Designing a nanobody against a NUDIX hydrolase

The site on this NUDIX hydrolase from Pseudomonadota poses a mixed chemical problem. Its helices present leucine, proline, phenylalanine and valine, with arginines and other polar residues close by. A binder has to cover the greasy surface without stranding polar groups away from water or a partner.

The target sequence, possibly one domain of the protein: MSTTPSPAPHRAILCHFDGYSAALLFARWADGSLLWPVPLPADAVSADDIGVPNDGEALRQRVVAQLGVNDADVVCLPEFDEGFRGADGSEGRVHLLRFTTFEAPAAAIEPAGGTFRHLPALRGCDRGELALLREVFNLLVGGNARR

The starting nanobody: QVQLQESGGGLVMTGGSLRLSCAVSGRTSDVNEYAWFRQAPGKEREFVSGMSVIIDYTYSADSVKDRFTISRDKTKNTVYLQMNSLKPEDTAVYYCAADTSLDVILRREVSSYDYWGQGTQVTVSS

Here is the predicted structure of the unmutated complex.
Amino acid sequence: MSTTPSPAPHRAILCHFDGYSAALLFARWADGSLLWPVPLPADAVSADDIGVPNDGEALRQRVVAQLGVNDADVVCLPEFDEGFRGADGSEGRVHLLRFTTFEAPAAAIEPAGGTFRHLPALRGCDRGELALLREVFNLLVGGNARR
Amino acid sequence: QVQLQESGGGLVMTGGSLRLSCAVSGRTSDVNEYAWFRQAPGKEREFVSGMSVIIDYTYSADSVKDRFTISRDKTKNTVYLQMNSLKPEDTAVYYCAADTSLDVILRREVSSYDYWGQGTQVTVSS
């Protein structure tokens, strides 16, 4: 009778950071989410001790395959690893993937419904997802001289 | 249009604390970033501390990072600068600034901010 969608325990924030101009762009998907392939579950909270392994490289490979980007053009930043637990008890991890191309690869994400946006254009996004961006800025600005 | 008015400056002894206020009015919903800058006599205006109101992220110049904190009270439309462990080199006119642009954020340059207050004087004595 009921079909529950498969969980996506690994999700990604995709960004492009130009170290010269300090332009930081985030992919926003057609459903309004900052996360690929699906948004955070309702009322998700940050969690440290979860049963989902830290496997951001496997997630990066899935992004490369499904979005058709060049494997050399995207890296997983292993310093970013944010576990979450949904209200239903589901667990997952959010990983940070950064495109290393000169320009953000708009053409690569457009067929999947994605567009790159600066933070002010994300004002209406889910609050839990915006809170994850706080940790992205902590990583990229707070200690980042070069990547 | 955004209007900014600073207050709370004054004379304080080395090691003391002050809290500056910046009253914000006008189209405050358009503001994406607030910042404090300062200008000491004979020097260029320099970045002190800033914040993104979208994710409540704050950042500060290295010289004040552990001593100064920017914050905001949404209900009063007021931005604050809490200054602790003040030193004579903190003596300056302090300015509140606002940015409404939709591009690169976390701006530290004077030219990146279109809206400014008139400034409030902070003098730190020995």
């Amino acid at each position: 009778m009921s079909t529950t969608p498969s969980p996506a325990p690994h999700r990604a924030i995709l960004c492009h950071f130009d170290g010269y101009s300090a332009a930081l762009l985030f992919a926003r998907w057609a459903d309004g989410s900052l996360l690929w392939p699906v948004p955070l579950p309702a009322d998700a909270v940050s969690a440290d001790d979860i049963g989902v392994p830290n496997d951001g490289e496997a997630l990066r490979q899935r992004v490369v395959a499904q979005l058709g980007v060049n494997d050399a053009d995207v890296v997983c930043l292993p310093e970013f690893d944010e576990g979450f637990r949904g209200a239903d008890g589901s667990e997952g991890r959010v990983h940070l993937l950064r495109f290393t191309t000169f320009e953000a690869p708009a053409a690569a994400i457009e067929p999947a419904g994605g567009t790159f946006r600066h933070l002010p254009a994300l004002r209406g996004c889910d609050r839990g997802e915006l809170a994850l961006l706080r940790e992205v800025f902590n990583l990229l600005v707070g200690g980042n001289a070069r990547r | 249009q955004v209007q900014l008015q600073e207050s709370g400056g004054g004379l304080v002894m080395t090691g003391g604390s002050l809290r500056l206020s910046c009253a914000v009015s006008g189209r405050t919903s358009d503001v994406n970033e607030y910042a404090w800058f300062r200008q000491a006599p004979g020097k260029e205006r320099e970045f002190v501390s800033g914040m993104s109101v979208i994710i409540d992220y704050t950042y500060s110049a290295d010289s004040v990072k552990d001593r100064f904190t920017i914050s905001r009270d949404k209900t009063k439309n007021t931005v604050y600068l809490q200054m602790n462990s003040l030193k004579p080199e903190d003596t300056a006119v302090y300015y509140c600034a606002a940015d409404t642009s939709l591009d690169v954020i976390l701006r530290r340059e004077v030219s990146s901010y279109d809206y400014w207050g008139q400034g409030t004087q902070v003098t730190v004595s020995s």

Numbering runs sequentially along each chain, without an antibody scheme. Every structure here is a model, and every gain, loss or tie is a computational estimate rather than a measurement. Each mutant is made from the best design so far, the incumbent, and compared with it. All substitutions are in the binder.

1. Does Y57L, in CDR2, make this a better binder? Result: No, it is predicted to be about the same. Y57 lies against target F137 and N138 and hydrogen-bonds to the F137 backbone. Leucine gives up these contacts for target R134 and A145, while binder I55 gains side-chain contact with R134. The new packing may offset the lost ring and hydroxyl. The incumbent keeps Y57.

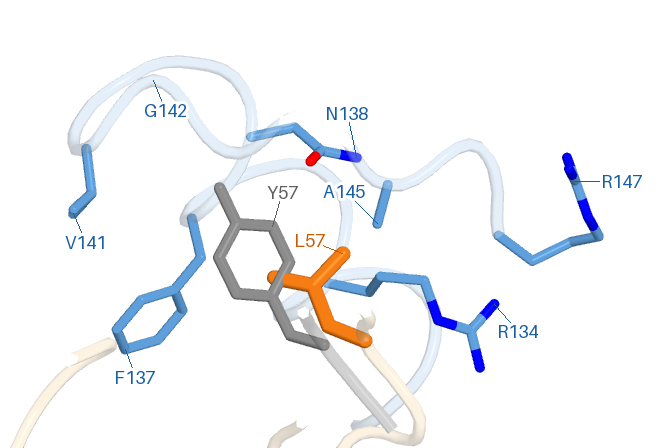
Y57L near target R134, F137, N138 and A145, with the old side chain gray, the new one orange and target residues blue. Each close-up shows one of several predicted models, with close polar atoms joined by dashes; a bond that most other predictions lack is treated as absent in the text.

2. Do I54R in CDR2 and I105V in CDR3 leave binding better or worse? Result: Far worse, by prediction. Both isoleucines rest on target L119 and P120, with I54 also reaching R123 and I105 reaching F137. The mutant cannot be placed reliably, so its contacts are unknown. Arginine would bring positive charge near target R123, and valine would cover less surface, but neither can be blamed alone. Both are discarded.

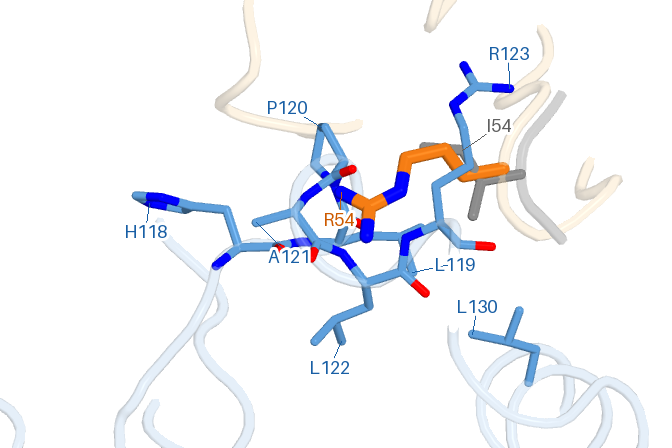
I54R near target L119, P120 and R123, with the mutant laid onto the earlier design's pose.

3. Does I55T, in CDR2, sacrifice binding strength? Result: Yes, a great deal of predicted strength is lost. I55 nestles among target L119, L130, L133 and F137, and its backbone hydrogen-bonds to R134. With threonine, no dependable pose emerges. Threonine keeps the branched shape but is smaller and carries a hydroxyl, so this hydrophobic cluster probably needs a fuller, nonpolar partner. I55 stays.

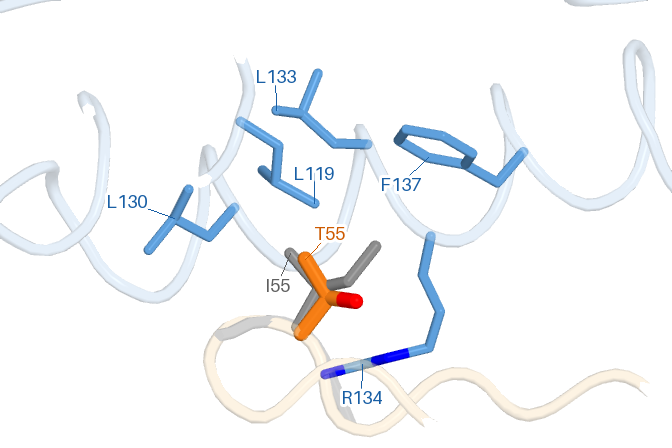
I55T among target L119, L130, L133 and F137, with the mutant superimposed on the earlier pose.

4. Do I54V in CDR2 and D103W in CDR3 improve the binder? Result: No, the model rates it worse. In the incumbent, I54 meets target L119, P120 and R123, while D103 only grazes H118 and P120. The mutant's placement is uncertain. Trimming I54 could loosen its fit, or tryptophan could be too bulky for the edge of the site. Neither substitution is kept.

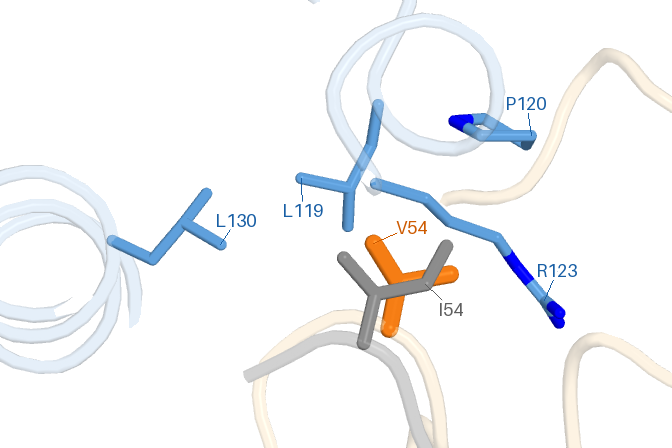
I54V beside target L119, P120, R123 and L130.

5. Is binding better or worse with L102I, in CDR3? Result: Neither; computed binding looks about equal. Leucine brushes target H118 and P120, and isoleucine does likewise, adding a faint touch on A121. Moving a branch on such a lightly engaged side chain seems to matter little. L102 remains.

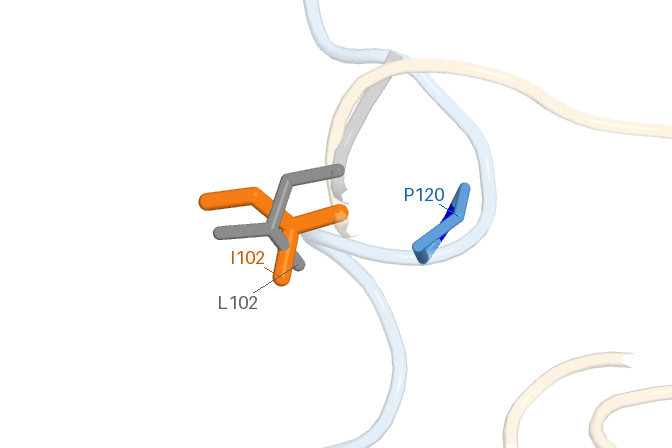
L102I next to target P120.

6. Do Y57F in CDR2, with L106R and R107Y in CDR3, cost binding strength? Result: No, predicted strength improves. F57 loses the hydrogen bond to the target F137 backbone but spreads across R134, F137, N138 and V141. Position 106 leaves F137 and V141 for A22, on a target strand. Y107 takes up V141, where R107 had no lasting contact. Elsewhere, the binder's S29 backbone bonds to target R123, and I105 loses F137. Aromatic cover of the helix may explain the gain, though the credit belongs to the set. This mutant becomes the incumbent.

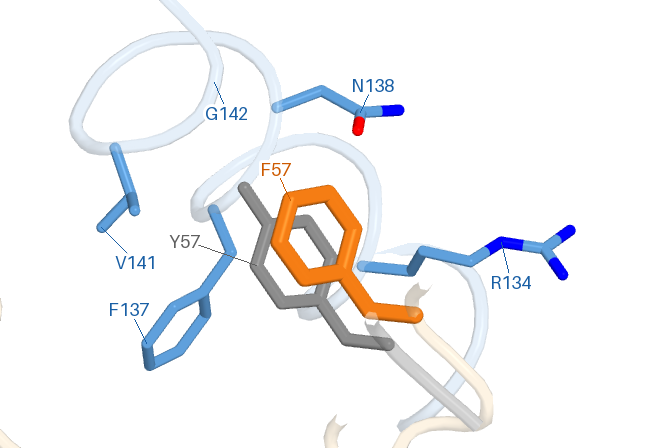
Y57F alongside target R134, F137, N138 and V141.

7. Do V104N and R108K, both in CDR3, make a better binder? Result: Yes, the model says they do. V104 leans on target A23, whereas N104 hydrogen-bonds to H118 through its backbone. R108 hardly reaches target V141, but K108 lies against it and bonds to its backbone. The binder's S29 bond to R123 disappears. Lysine suits such a spot, offering a nonpolar stem and an amine for a backbone carbonyl, and the two new bonds may together steady the loop. Both substitutions carry forward.

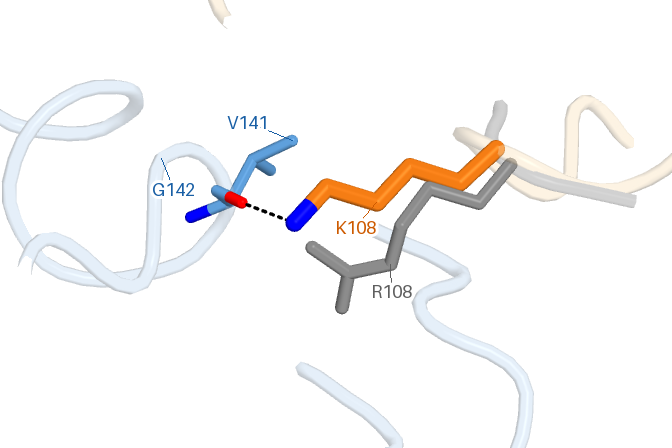
R108K near target V141 and G142, with the old binder laid onto the new pose.

8. Do I54L in CDR2, with L102G and I105T in CDR3, help or hurt? Result: They hurt predicted binding badly. L54 retains target L119 and R123 but trades P120 for L122 and L130. G102 only skims P120, which L102 now contacts properly, and T105 moves from P120 to H118. Binder Y107 also loses target F137, and K108 loses its bond to V141. Withdrawing three hydrophobic contacts from P120 is a plausible cause, and glycine may loosen the loop too. The incumbent stands.

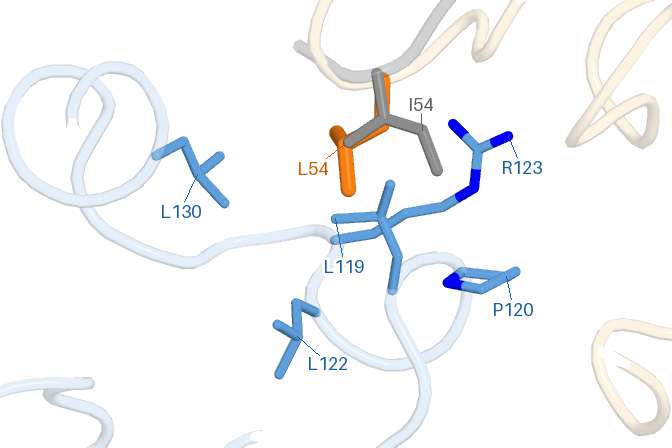
I54L among target L119, P120, L122, R123 and L130.

9. Do I54L and F57Y, both in CDR2, sacrifice binding strength? Result: Yes, the computed loss is large. L54 again swaps target P120 for L122 and L130. Y57 gives up R134 but hydrogen-bonds to the backbones of F137 and G142, and the binder's L102 backbone bonds to H118. Despite these new bonds, the Y107 contact with F137 and the K108 bond to V141 vanish as before. That repetition casts suspicion on I54L, whose different branching may shift the binder, although it is never tested alone. Both substitutions are dropped.

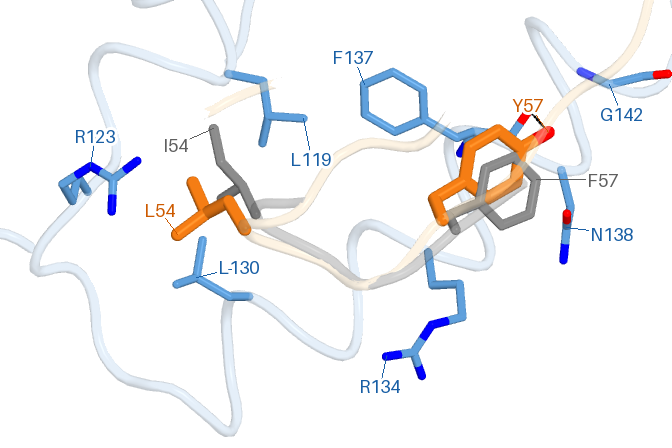
F57Y and I54L with target L119, R123, L130, R134, F137, N138 and G142.

10. Does L102P, in CDR3, make this a better binder? Result: Yes, binding is expected to improve. Leucine rests on target P120, while proline makes only glancing contact with H118 and P120. The gains appear elsewhere: binder Y59 meets target F137, and I105 meets A23. Proline restricts the backbone, so it may help by shaping the loop. P102 joins the incumbent.

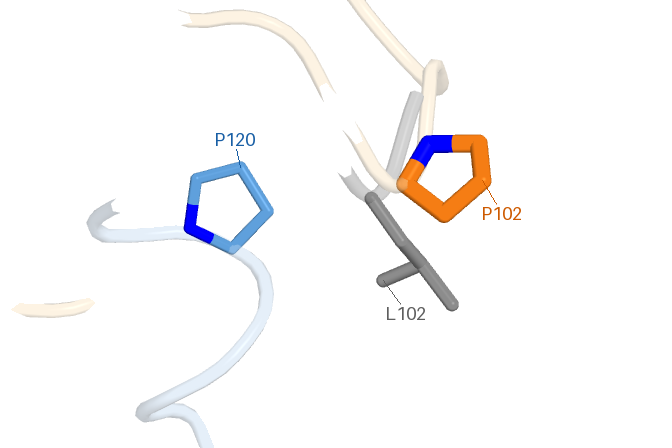
L102P beside target P120.

11. Does S52W, in CDR2, leave binding better or worse? Result: Much worse, according to the model. Serine scarcely reaches target L119, whereas tryptophan presses against L119, P120 and F137. New contacts form from binder S29 to target R123, F57 to V141 and Y107 to the A22 backbone. However, binder I54 loses P120, Y59 loses F137 and I105 loses A23. The large ring probably wedges in at its neighbors' expense, a reminder that added contact need not mean better fit. The mutant is set aside.

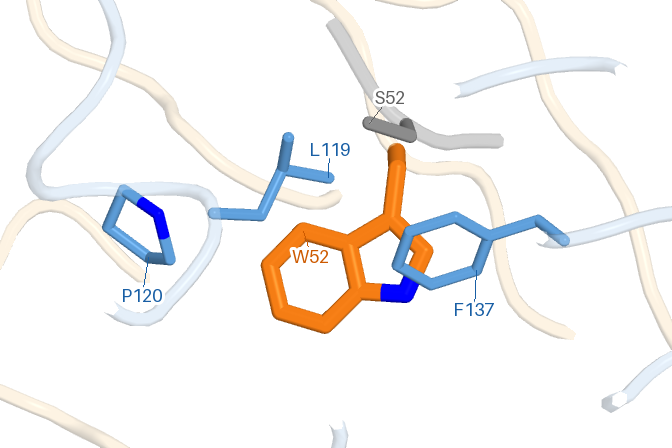
S52W against target L119, P120 and F137.

12. Do S52I in CDR2 and P102V in CDR3 weaken binding? Result: No, modelled strength rises. I52 reaches target F137, where serine only brushed L119, and V102 gives up proline's faint contacts. Binder Y59 shifts from F137 to V141, I105 gains P120, and the N104 backbone bond to H118 is present again. Binder I54 loses P120, and V31 loses its backbone bond to R123. Isoleucine may fill space that tryptophan overcrowds, though valine could also contribute through loop shape. Both enter the incumbent.

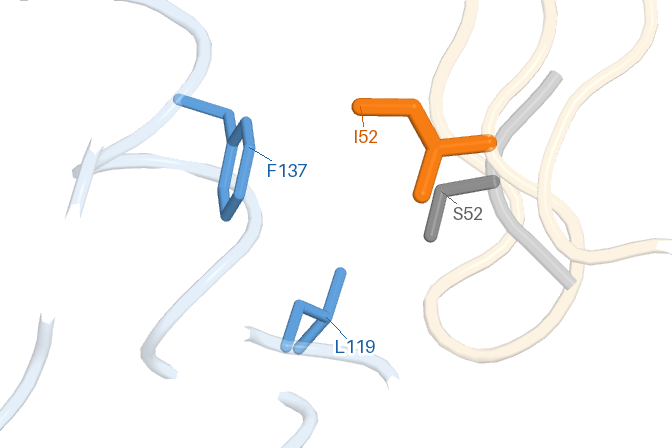
S52I near target L119 and F137.

13. Do D56H in CDR2 and D103F in CDR3 improve the binder? Result: No, it is predicted to be far worse. D56 lies at the fringe of target R134, and D103 at the fringe of H118. No trustworthy pose is found for the mutant. Such slight contacts do not explain the drop, although losing two negative charges near a site bearing arginines might matter. Both aspartates stay.

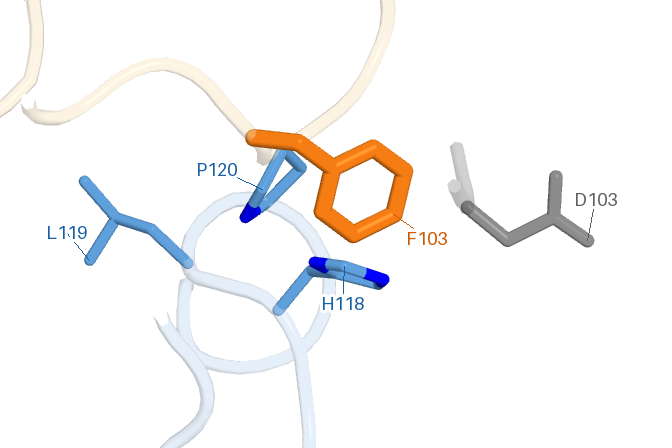
D103F near target H118, L119 and P120, with the mutant overlaid on the earlier pose.

14. Is binding better or worse with I55H and Y59R in CDR2 plus D103E in CDR3? Result: The prediction is far worse. I55 contacts target L119, L130, L133, R134 and F137, Y59 covers V141 and G142, and D103 just brushes H118. The mutant's position cannot be pinned down. A polar histidine in the hydrophobic cluster is a likely culprit, given I55T, but the other substitutions may share the blame. None is retained.

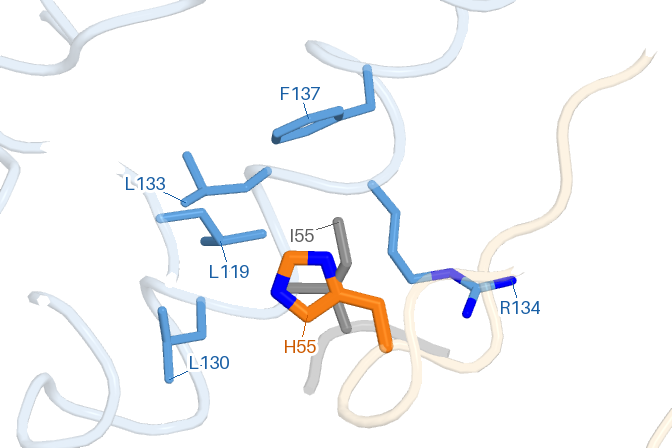
I55H among target L119, L130, L133, R134 and F137, with the mutant placed on the earlier pose.

15. Do D56E in CDR2 and Y107F in CDR3 sacrifice binding strength? Result: Yes, predicted strength falls sharply. E56 stays as marginal to target R134 as D56. F107 keeps F137 and V141 but loses A22. Binder N104 and I105 lose contacts with H118, and K108 loses its bond to V141. Backbone bonds from binder V31 to R123 and D103 to H118, plus an F57 contact with V141, apparently fail to compensate. The tyrosine hydroxyl may help seat CDR3, though D56E cannot be cleared. The incumbent is unchanged.

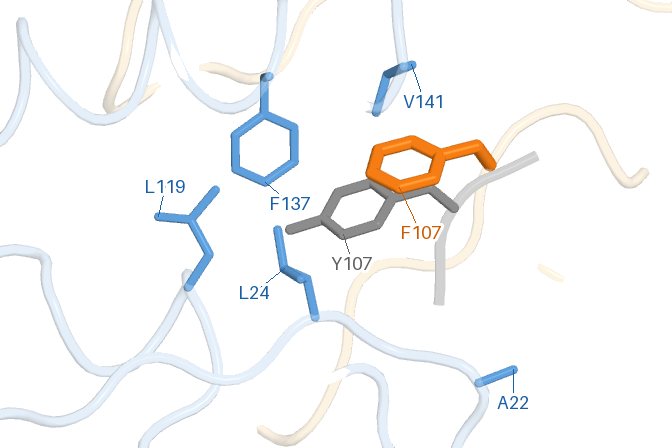
Y107F near target A22, L24, F137 and V141.

16. Do F57Y in CDR2 and E109R in CDR3 make a better binder? Result: No, computed binding is essentially the same. Y57 keeps target F137 and N138, adds R134, and hydrogen-bonds to both the side chain and backbone of N138. Position 109 exchanges contact with target S21 for a bond to the Y20 backbone, and binder R106 bonds to S21. These bonds may merely replace bonds to water. Neither substitution is adopted.

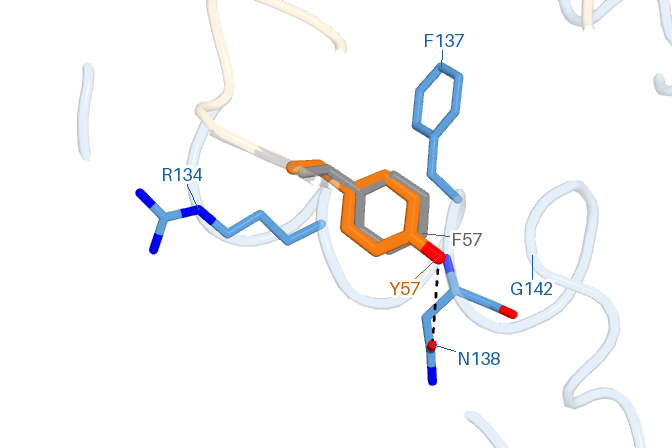
F57Y beside target R134, F137, N138 and G142.

The best design overall is mutant 12, which carries S52I, Y57F, L102V, V104N, L106R, R107Y and R108K. It is predicted to bind far better than the starting nanobody, with a confidently modelled interface.

Its sequence: QVQLQESGGGLVMTGGSLRLSCAVSGRTSDVNEYAWFRQAPGKEREFVSGMIVIIDFTYSADSVKDRFTISRDKTKNTVYLQMNSLKPEDTAVYYCAADTSVDNIRYKEVSSYDYWGQGTQVTVSS

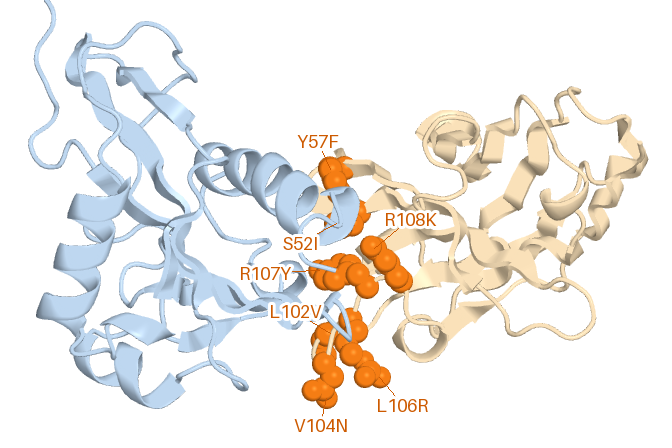
The final complex, with the target pale blue, the binder pale orange and side chains that differ from the start as orange spheres.

What does this target want? The predictions favor a closely fitted hydrophobic center in CDR2. Binder I55 sits among target L119, L130, L133 and F137, I54 meets L119 and R123, and a medium-sized nonpolar residue, I52, reaches F137. Around these, F57 and Y59 cover the helix from F137 to G142, although position 57 appears fairly tolerant. In CDR1, N32 contacts P120 and hydrogen-bonds to R123.

In CDR3, the predictions favor I105 against target P120, backbone bonds from positions 104 and 105 to H118, Y107 spanning A22, F137 and V141, and K108 bonded to the V141 backbone. R106 and E109 line the edge near target S21. Position 102 can be proline or valine and seems to need little direct contact. Several of these preferences rest on grouped substitutions.

The clearest things to avoid are a polar residue at 55 and tryptophan at 52. Replacing I54, D56, D103 or Y107 also looks risky, though each is replaced only alongside other substitutions. Extra hydrogen bonds are no guarantee of a predicted gain, especially when established contacts are lost in exchange.